Engineer: The target is a bacterial 3-hydroxyacyl-CoA dehydrogenase C-terminal domain-containing protein.

Target sequence: MVEVVPGEHTSEQTIEVATSLLRRVGKQPVRLNKELPGFLVNRIQMAMIREIWDLLDQEVATAEDIDLAVQGSLGFRLAGLGPLKVCDFAGVDLWAQVFSNLADEITSTNKLSKGVRALVERGDYGPRAAVGSLIIRHQVFWRHRSLLGIEDSWRS

Starting minibinder sequence: MHMIILLDNINVGKNVKSSKKFHKAADKFAEEVKEIEEDDDDDDEEIQEKIQELLRKYLQQFGYDSEEENQ

Structure prediction before any mutation:
């Protein structure tokens, strides 16, 4: 998947040619109409991660159980049906009501999670600590030993 | 691989996609992208940079709308 970001003066023809070239190599081009910090996917991902980190700080569930909940629900559904099609299928009026009920409860903080801050300050970066190797699939700090490791990492 | 490609300061002329020249360039672009992705020595960021530079290079072959045309 490739985010294609036009400049202020980029023509429609340029976007179409670029898109055609990218499709030729089997990429999935996604056109942005504006450049925003974090572009498209990174912004959506950070919005979700901000709430996930807040749930961790509140100890609503373990890191492992949060990952399972996301993978088995949102992750599974999103692989087959985009989030806006989900809104259309369930009804925009229903989602507007869900927003009205939850918007004030979901975090809008601009402060780094207390748990994440503690991890960063002590150098617990997770997979990045495995220099020169991606054998980290079994050593992801967030999921590895999540019941015991998460409490120790945050309470230190 | 999630990639972000910036098309700032690049523009192509009209009717490029219908040209025989474009179809030949698209085939060659695809071959060069395959070669870039098969390089085991590059990490994902290096591959992304090479593909972006390659794409910008091919777009410039069709370019008539650069910043220079606004002068």
């Amino acid at each position: 998947m490739v985010e294609v970001v036009p400049g202020e003066h980029t023509s429609e023809q340029t976007i179409e040619v670029a898109t055609s070239l990218l499709r030729r190599v089997g990429k999935q081009p996604v056109r942005l109409n504006k450049e925003l910090p974090g572009f498209l996917v990174n912004r959506i991902q950070m919005a979700m991660i901000r709430e996930i980190w807040d749930l961790l700080d509140q100890e609503v569930a373990t890191a492992e159980d949060i990952d399972l909940a996301v993978q088995g629900s949102l992750g599974f559904r999103l692989a087959g049906l985009g989030p806006l099609k989900v809104c259309d299928f369930a009804g925009v009026d229903l989602w507007a009501q869900v927003f009205s009920n939850l918007a004030d409860e979901i975090t809008s903080t601009n402060k780094l999670s207390k748990g994440v801050r503690a991890l960063v300050e002590r150098g617990d970066y997770g997979p990045r600590a495995a220099v020169g190797s991606l054998i980290i699939r079994h050593q992801v700090f967030w999921r590895h030993r999540s019941l015991l490791g998460i409490e120790d990492s945050w309470r230190s | 691989m999630h990639m972000i490609i910036l098309l700032d300061n690049i523009n192509v002329g009209k009717n490029v996609k219908s040209s025989k020249k474009f179809h030949k360039a698209a085939d060659k672009f695809a071959e060069e992208v395959k070669e870039i992705e098969e390089d085991d020595d590059d990490d994902d960021e290096e591959i992304q940079e090479k593909i972006q530079e390659l794409l910008r290079k091919y777009l410039q072959q069709f370019g008539y709308d650069s910043e220079e045309e606004n002068q």

Analyst: All structures and binding outcomes here are computational predictions, and none has been measured.

Engineer: The first design changes the binder's Leu7 to Ala and Leu55 to Trp. What do those leucines touch?

Analyst: Leu7, on the binder's strand, contacts target Val4, Ile15 and Ala18, while Leu55, in its second helix, meets target Ala18, Leu21 and Leu22. The pair is predicted to be severely deleterious, and no reliable binding arrangement emerges. Shrinking one leucine and enlarging the other may spoil a close hydrophobic fit.

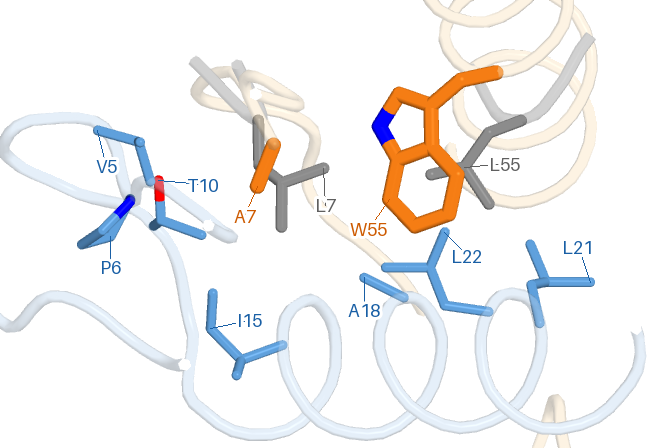
Leu7 to Ala and Leu55 to Trp near target Ile15, Ala18, Leu21 and Leu22, with old side chains gray, new ones orange and target residues blue. The close-ups each come from a single predicted structure, whose polar contacts are dashed; the discussion ignores those that don't recur across predictions.

Engineer: What about Ile4 to Trp with Phe22 to Leu?

Analyst: Ile4, on the strand, touches target Glu3 and Phe39; Phe22, in the first helix, covers target Val17 and Leu21. This scores below the starting design, which remains the template. Trp4 keeps only Phe39, and Leu22 just grazes target Val17. Reduced coverage at either site could be responsible.

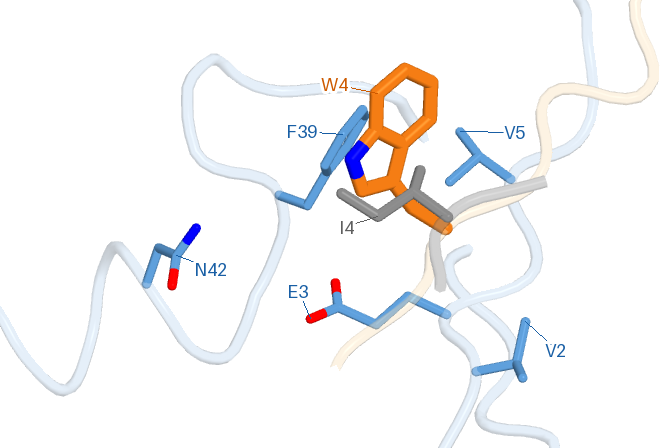
Ile4 to Trp, with target Glu3, Val5 and Phe39.

Engineer: And Lys17 to Met with Arg56 to Asn?

Analyst: Lys17, in a loop, lies against target Glu16 and Val17 and hydrogen-bonds to target Ser20. Arg56 has no lasting contact. The predicted effect is positive, so this becomes the template. Met17 keeps the Glu16 and Val17 contacts without the hydrogen bond. An uncharged chain may suit the valine better, though Asn56, also out of contact, could contribute.

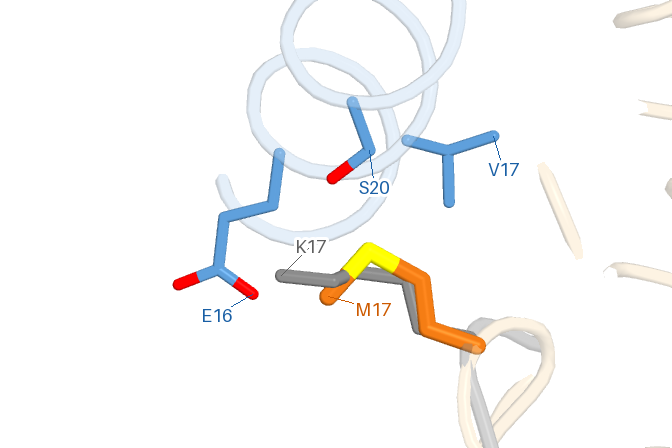
Lys17 to Met, with target Glu16, Val17 and Ser20.

Engineer: On that template, how do Lys14 to Glu and Ala30 to Glu fare?

Analyst: The loop's Lys14 brushes target Gln13, and Ala30, in the first helix, touches target Arg24 and Val25. Together they are predicted to be neutral and are not kept. Glu14 still only brushes Gln13. Glu30 adds a salt bridge to Arg24, perhaps worth little because binder Asp27 already pairs with it.

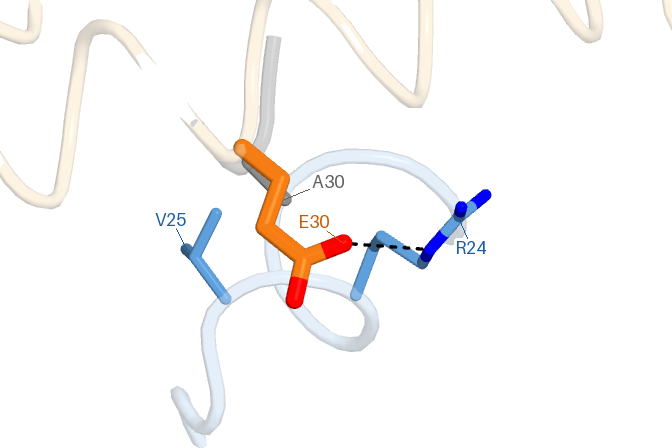
Ala30 to Glu, with target Arg24 and Val25.

Engineer: Next come Leu6 to Ala, Phe29 to Val and Leu55 to Trp.

Analyst: The strand's Leu6 contacts target Val5 and Phe39. Helical Phe29 covers target Leu21 and Val25, and Leu55 meets target Ala18 and Leu21. The design scores far below the template. Ala6 loses Phe39, Val29 loses Val25, and Trp55 shifts toward target Leu22 and Val25. Binder Asn11 also loses hydrogen bonds. Thinner hydrophobic packing is a plausible cause, but no single substitution can be blamed.

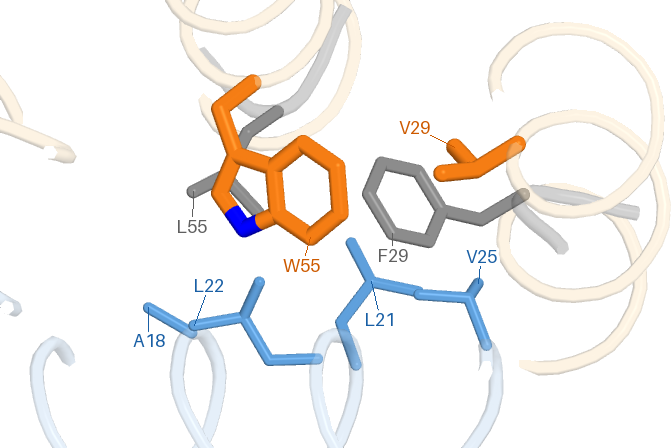
Leu55 to Trp and Phe29 to Val, with target Ala18, Leu21, Leu22 and Val25.

Engineer: What happens with Val16 to Ile, Phe22 to Tyr and Lys34 to Arg?

Analyst: Val16, in the loop, touches target Val17; Phe22 rests against target Val17, Ser20 and Leu21; Lys34 has no stable partner. These are predicted to be tolerated, without gain, so the template stands. Neither Ile16 nor Arg34 holds a contact. Tyr22 hydrogen-bonds to Ser20, which may offset the packing it loses.

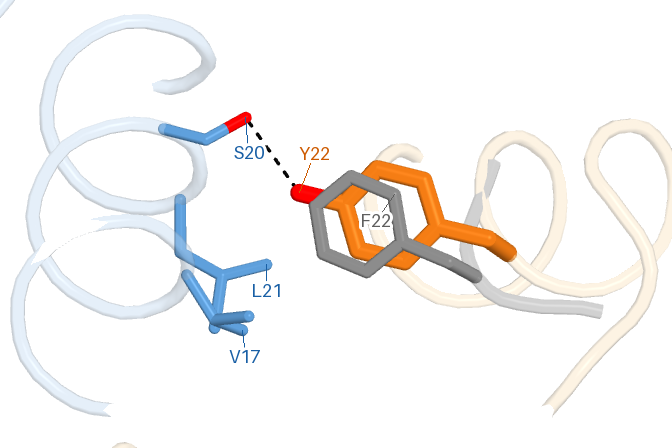
Phe22 to Tyr, with target Val17, Ser20 and Leu21.

Engineer: How about Asn11 to Tyr with Glu37 to Asp?

Analyst: From the loop, Asn11 hydrogen-bonds to target His9, Ser11 and Thr14. Glu37, in the first helix, forms a salt bridge with target Lys27. The combination is predicted to be damaging. Asp37 preserves the bridge, whereas Tyr11 only skims Thr14. The likelier cost is replacing a compact amide with a ring that cannot make the same hydrogen bonds.

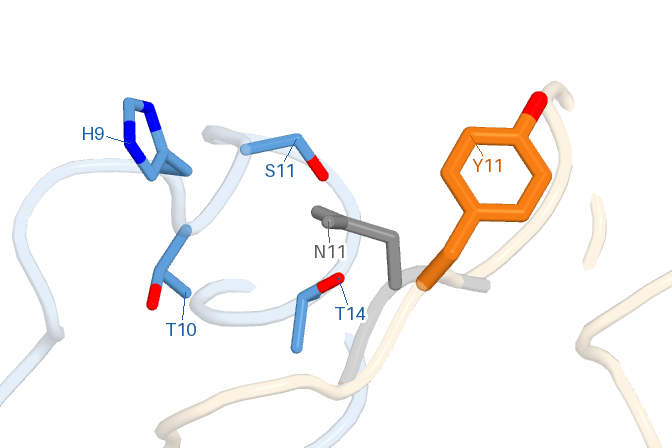
Asn11 to Tyr, with target His9, Ser11 and Thr14.

Engineer: And Phe29 to Tyr with Glu37 to Arg?

Analyst: Phe29 covers target Leu21 and Val25, and Glu37 pairs with target Lys27. Here the predicted effect is strongly negative. Tyr29 keeps both contacts, while Arg37 hydrogen-bonds to the Val25 backbone but puts positive charge beside Lys27. Turning attraction into repulsion probably hurts, and so might a hydroxyl at a hydrophobic patch.

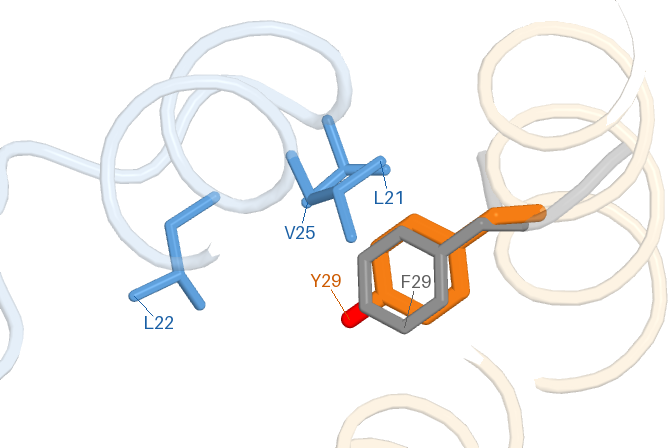
Phe29 to Tyr, with target Leu21, Leu22 and Val25.

Engineer: Now take Ile4 to Arg, Leu6 to Ala and Leu59 to Phe.

Analyst: Ile4 and Leu6 share target Phe39 and touch target Glu3 and Val5, respectively. Leu59, in the second helix, meets target Val17 and Ala18. This set is predicted to be highly deleterious. Phe59 additionally reaches target Thr14, but Arg4 keeps only Phe39, Ala6 hardly reaches Val5, and binder His2 lets go of Glu3. A less secure strand may explain the drop.

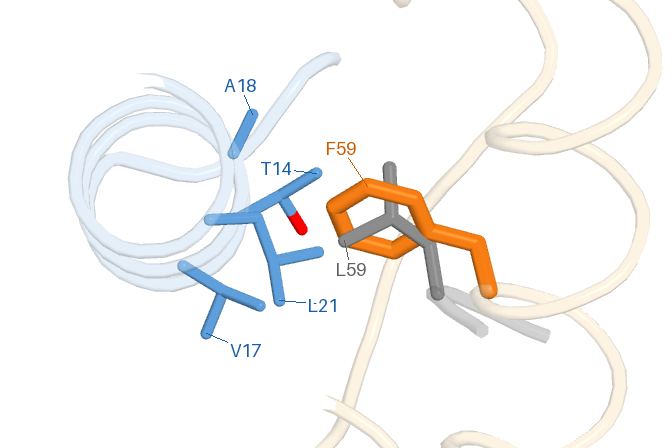
Leu59 to Phe, with target Thr14, Val17 and Ala18.

Engineer: What of Ile5 to Ala, Leu6 to Asp and Tyr58 to Phe?

Analyst: Ile5 touches target Val2 and pairs through its backbone with target Glu3 and Val5. Leu6 contacts target Val5 and Phe39, and helical Tyr58 grazes target Leu21. The result scores below the template. Ala5 keeps the backbone pairing and Phe58 settles against Leu21. Asp6, however, loses its packing and sits near target Glu35, where like charges probably repel.

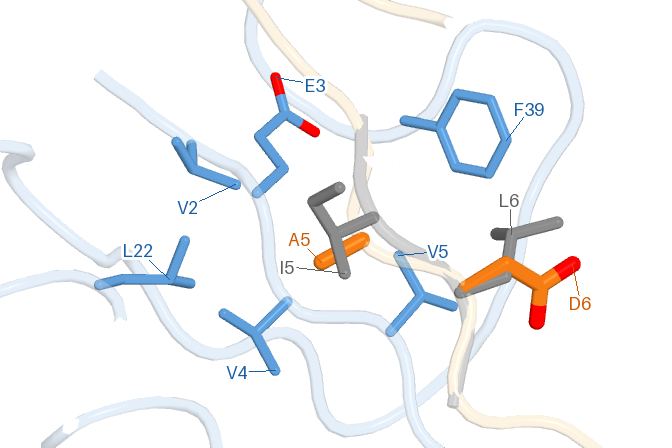
Ile5 to Ala and Leu6 to Asp, with target Val2, Glu3, Val5 and Phe39.

Engineer: Then Gly13 to Pro, Lys14 to Glu and Asp43 to Ser?

Analyst: All are loop residues: Gly13 and Lys14 lightly touch target Gln13, and Asp43 has no steady partner. The trio is predicted to be advantageous and becomes the template. Glu14 now rests against Gln13, while Pro13 only brushes it and Ser43 stays out of contact. Binder Leu7 gains a backbone bond to target Gly7, and binder Asp8 takes over its bond to target Thr10, although binder Asn11 loses backbone partners. Proline may stiffen the loop in a useful shape, but that is not isolated, and Glu14 brought no gain alongside Glu30.

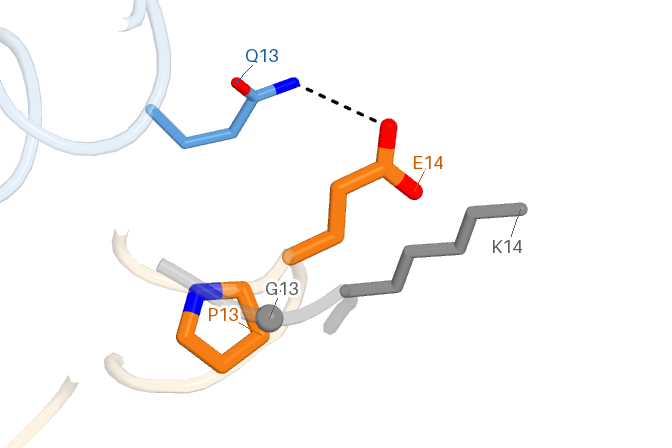
Lys14 to Glu and Gly13 to Pro, with target Gln13.

Engineer: From there, what do Leu6 to Lys and Lys34 to Arg do?

Analyst: Leu6 still contacts target Val5 and Phe39, and Lys34 is unengaged. The predicted effect is negligible, so neither is kept. Arg34 brushes target Arg24. Lys6 retains Phe39 and forms a salt bridge with target Glu35. Its long hydrocarbon stem apparently substitutes for leucine in a way that alanine and aspartate cannot.

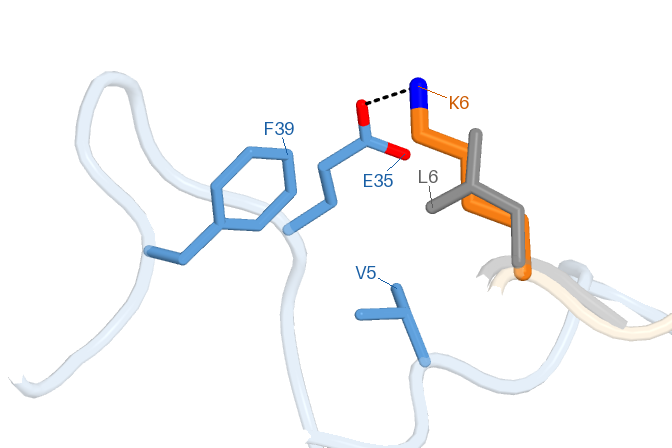
Leu6 to Lys, with target Val5, Glu35 and Phe39.

Engineer: What about Met1 to Pro, Asn9 to Asp and Lys34 to Arg?

Analyst: The binder's Met1 grazes the target's Met1, and Lys34 has no partner. Asn9, in the loop, touches target Gly7 and His9 and hydrogen-bonds to the backbone of target Glu8 and His9. The design scores level with the template, which stays. Pro1 and Arg34 remain peripheral. Asp9, similar in shape to asparagine, keeps those contacts and adds hydrogen bonding to target Thr10, with no evident payoff.

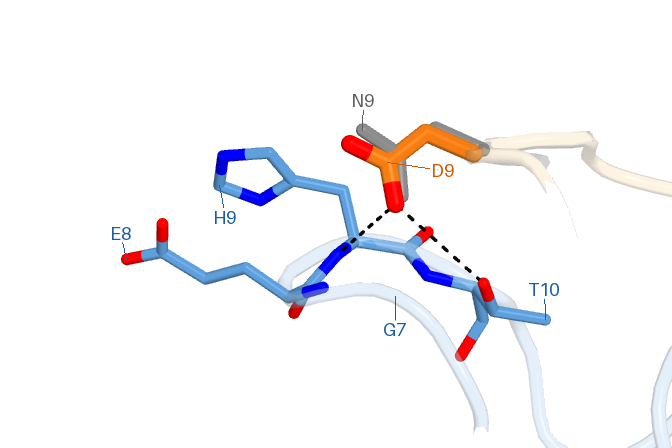
Asn9 to Asp, with target Gly7, Glu8, His9 and Thr10.

Engineer: And Met1 to Ile with Glu45 to Ala?

Analyst: Binder Met1 makes only that glancing contact, and Glu45, in the second helix, has no steady one. Both together are predicted to be neutral and are not carried forward. The replacements are equally detached, which probably explains it.

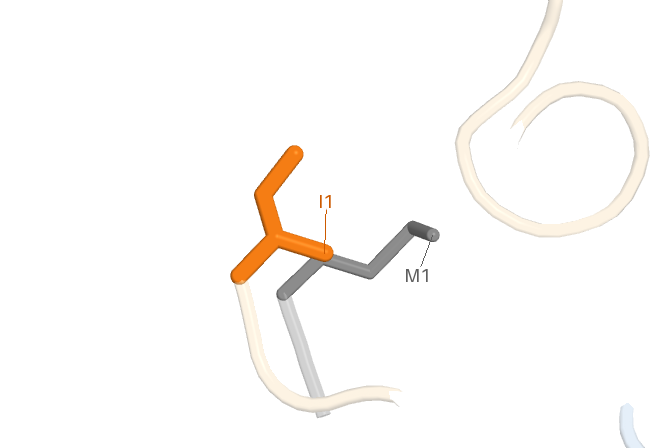
Met1 to Ile, with no target residue close enough to draw.

Engineer: How do His2 to Leu, Leu7 to Asn and Glu45 to Asp compare?

Analyst: His2, on the strand, touches target Met1, Glu3 and Val41, hydrogen-bonding to Glu3. Leu7 nestles among target Val4, Pro6, Thr10, Ile15 and Ala18, while Glu45 is unengaged. The predicted effect is negative. Asn7 only skims Thr10, and Asp45 stays out of contact. The strand slips, with Leu2 taking over binder Met3's backbone pairing to Glu3. Losing the hydrophobic anchor at position 7 may permit this, though Leu2 could also favor it.

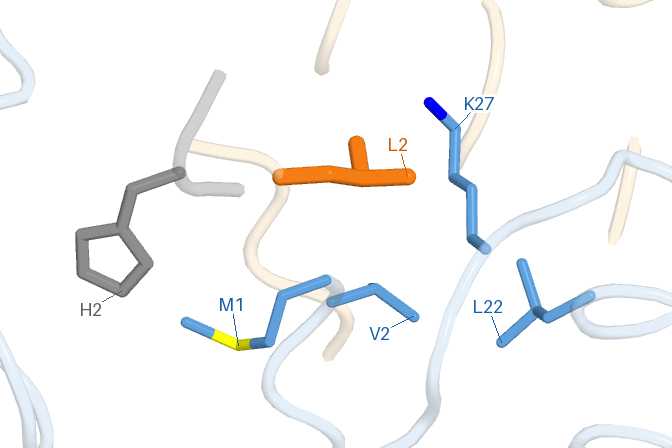
His2 to Leu, with the old binder overlaid on the new pose, near target Met1, Val2, Leu22 and Lys27.

Engineer: What follows from Phe22 to Tyr with His23 to Ala?

Analyst: Phe22 covers target Val17 and Leu21, and its helix neighbor His23 hydrogen-bonds to target Arg24. The pair is predicted to be tolerated but no better, leaving the template unchanged. Tyr22 keeps the packing and hydrogen-bonds to target Ser20, while Ala23 loses Arg24. The changes may cancel, or neither bond may matter much.

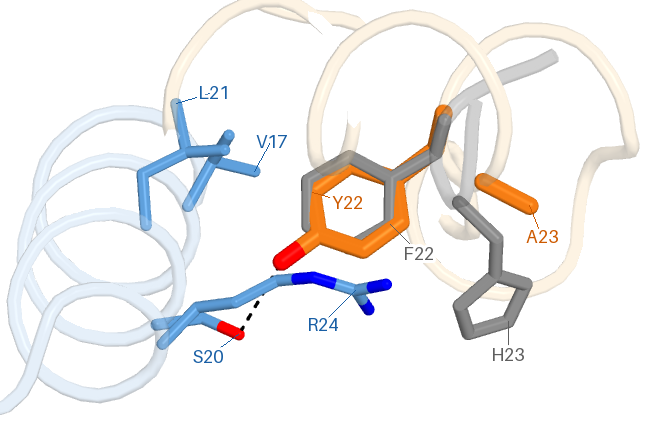
Phe22 to Tyr and His23 to Ala, with target Val17, Ser20, Leu21 and Arg24.

Engineer: And Asp27 to Glu with Leu55 to Asn?

Analyst: Asp27, in the first helix, forms a salt bridge with target Arg24, and Leu55 contacts target Ala18, Leu21 and Leu22. This is predicted to be very damaging. Glu27 loses the bridge despite keeping its charge, and Asn55 scarcely reaches Ala18. A polar amide probably suits that hydrophobic surface poorly, though either loss could count.

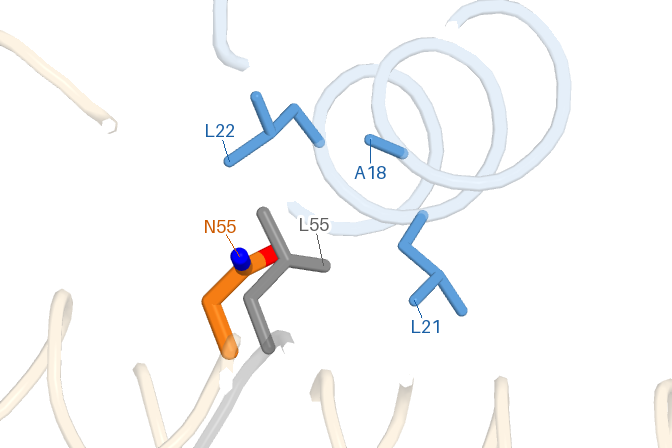
Leu55 to Asn, with target Ala18, Leu21 and Leu22.

Engineer: What about His2 to Pro with Leu7 to Arg?

Analyst: His2 contacts target Met1, Glu3 and Val41. Leu7 sits against target Val4, Ile15 and Ala18 and pairs with the backbone of target Val5 and Gly7. The design scores far below the template. Arg7 merely brushes target Thr10, and the strand slips again, with Pro2 pairing to Glu3. Charge is probably unwelcome in the leucine's pocket, and proline lacks the backbone NH used in regular strand pairing.

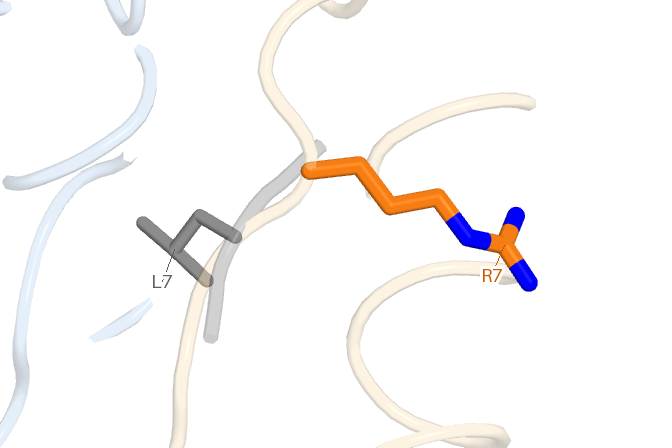
Leu7 to Arg, with the old binder overlaid on the new pose and no target residue close enough to draw.

Engineer: Which design comes out best overall?

Analyst: The one carrying Lys17 to Met, Arg56 to Asn, Gly13 to Pro, Lys14 to Glu and Asp43 to Ser. It scores above the start, with a confidently predicted interface.

Final sequence: MHMIILLDNINVPENVMSSKKFHKAADKFAEEVKEIEEDDDDSDEEIQEKIQELLNKYLQQFGYDSEEENQ

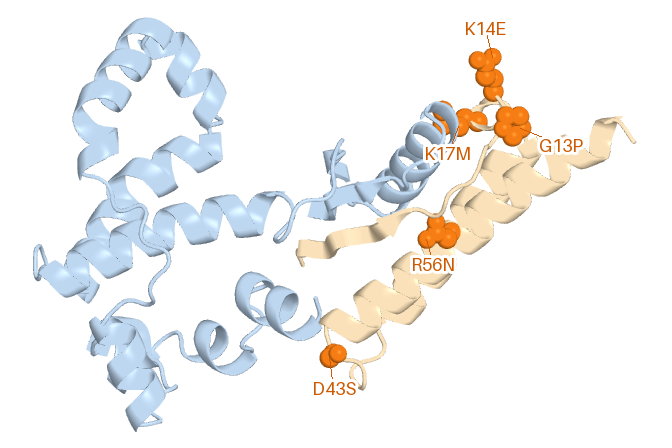
The final complex, with the target pale blue, the binder pale orange and side chains that differ from the start as orange spheres.

Engineer: So what does this target want from a binder?

Analyst: The predictions favor a strand paired with the target's first strand, plus helices covering target Val17, Ala18, Leu21, Leu22 and Val25. Substitutions were made in groups, so individual roles are inferred.

On the binder, they favor keeping Leu7 and Leu55 as medium-sized hydrophobic anchors, along with His2, Ile4, Ile5, Phe29 and Leu59. Position 6 suits leucine or lysine, long enough to reach target Phe39, and position 22 suits phenylalanine or tyrosine. Asp27 and Glu37 supply acidic partners for target Arg24 and Lys27. The loop does best with small polar residues at 9 and 11, together with Pro13, Glu14 and Met17.

They disfavor small or polar residues at 7, tryptophan or asparagine at 55, alanine or aspartate at 6, and positive charge at 37. Extra hydrogen bonds or salt bridges do not by themselves ensure better predicted binding.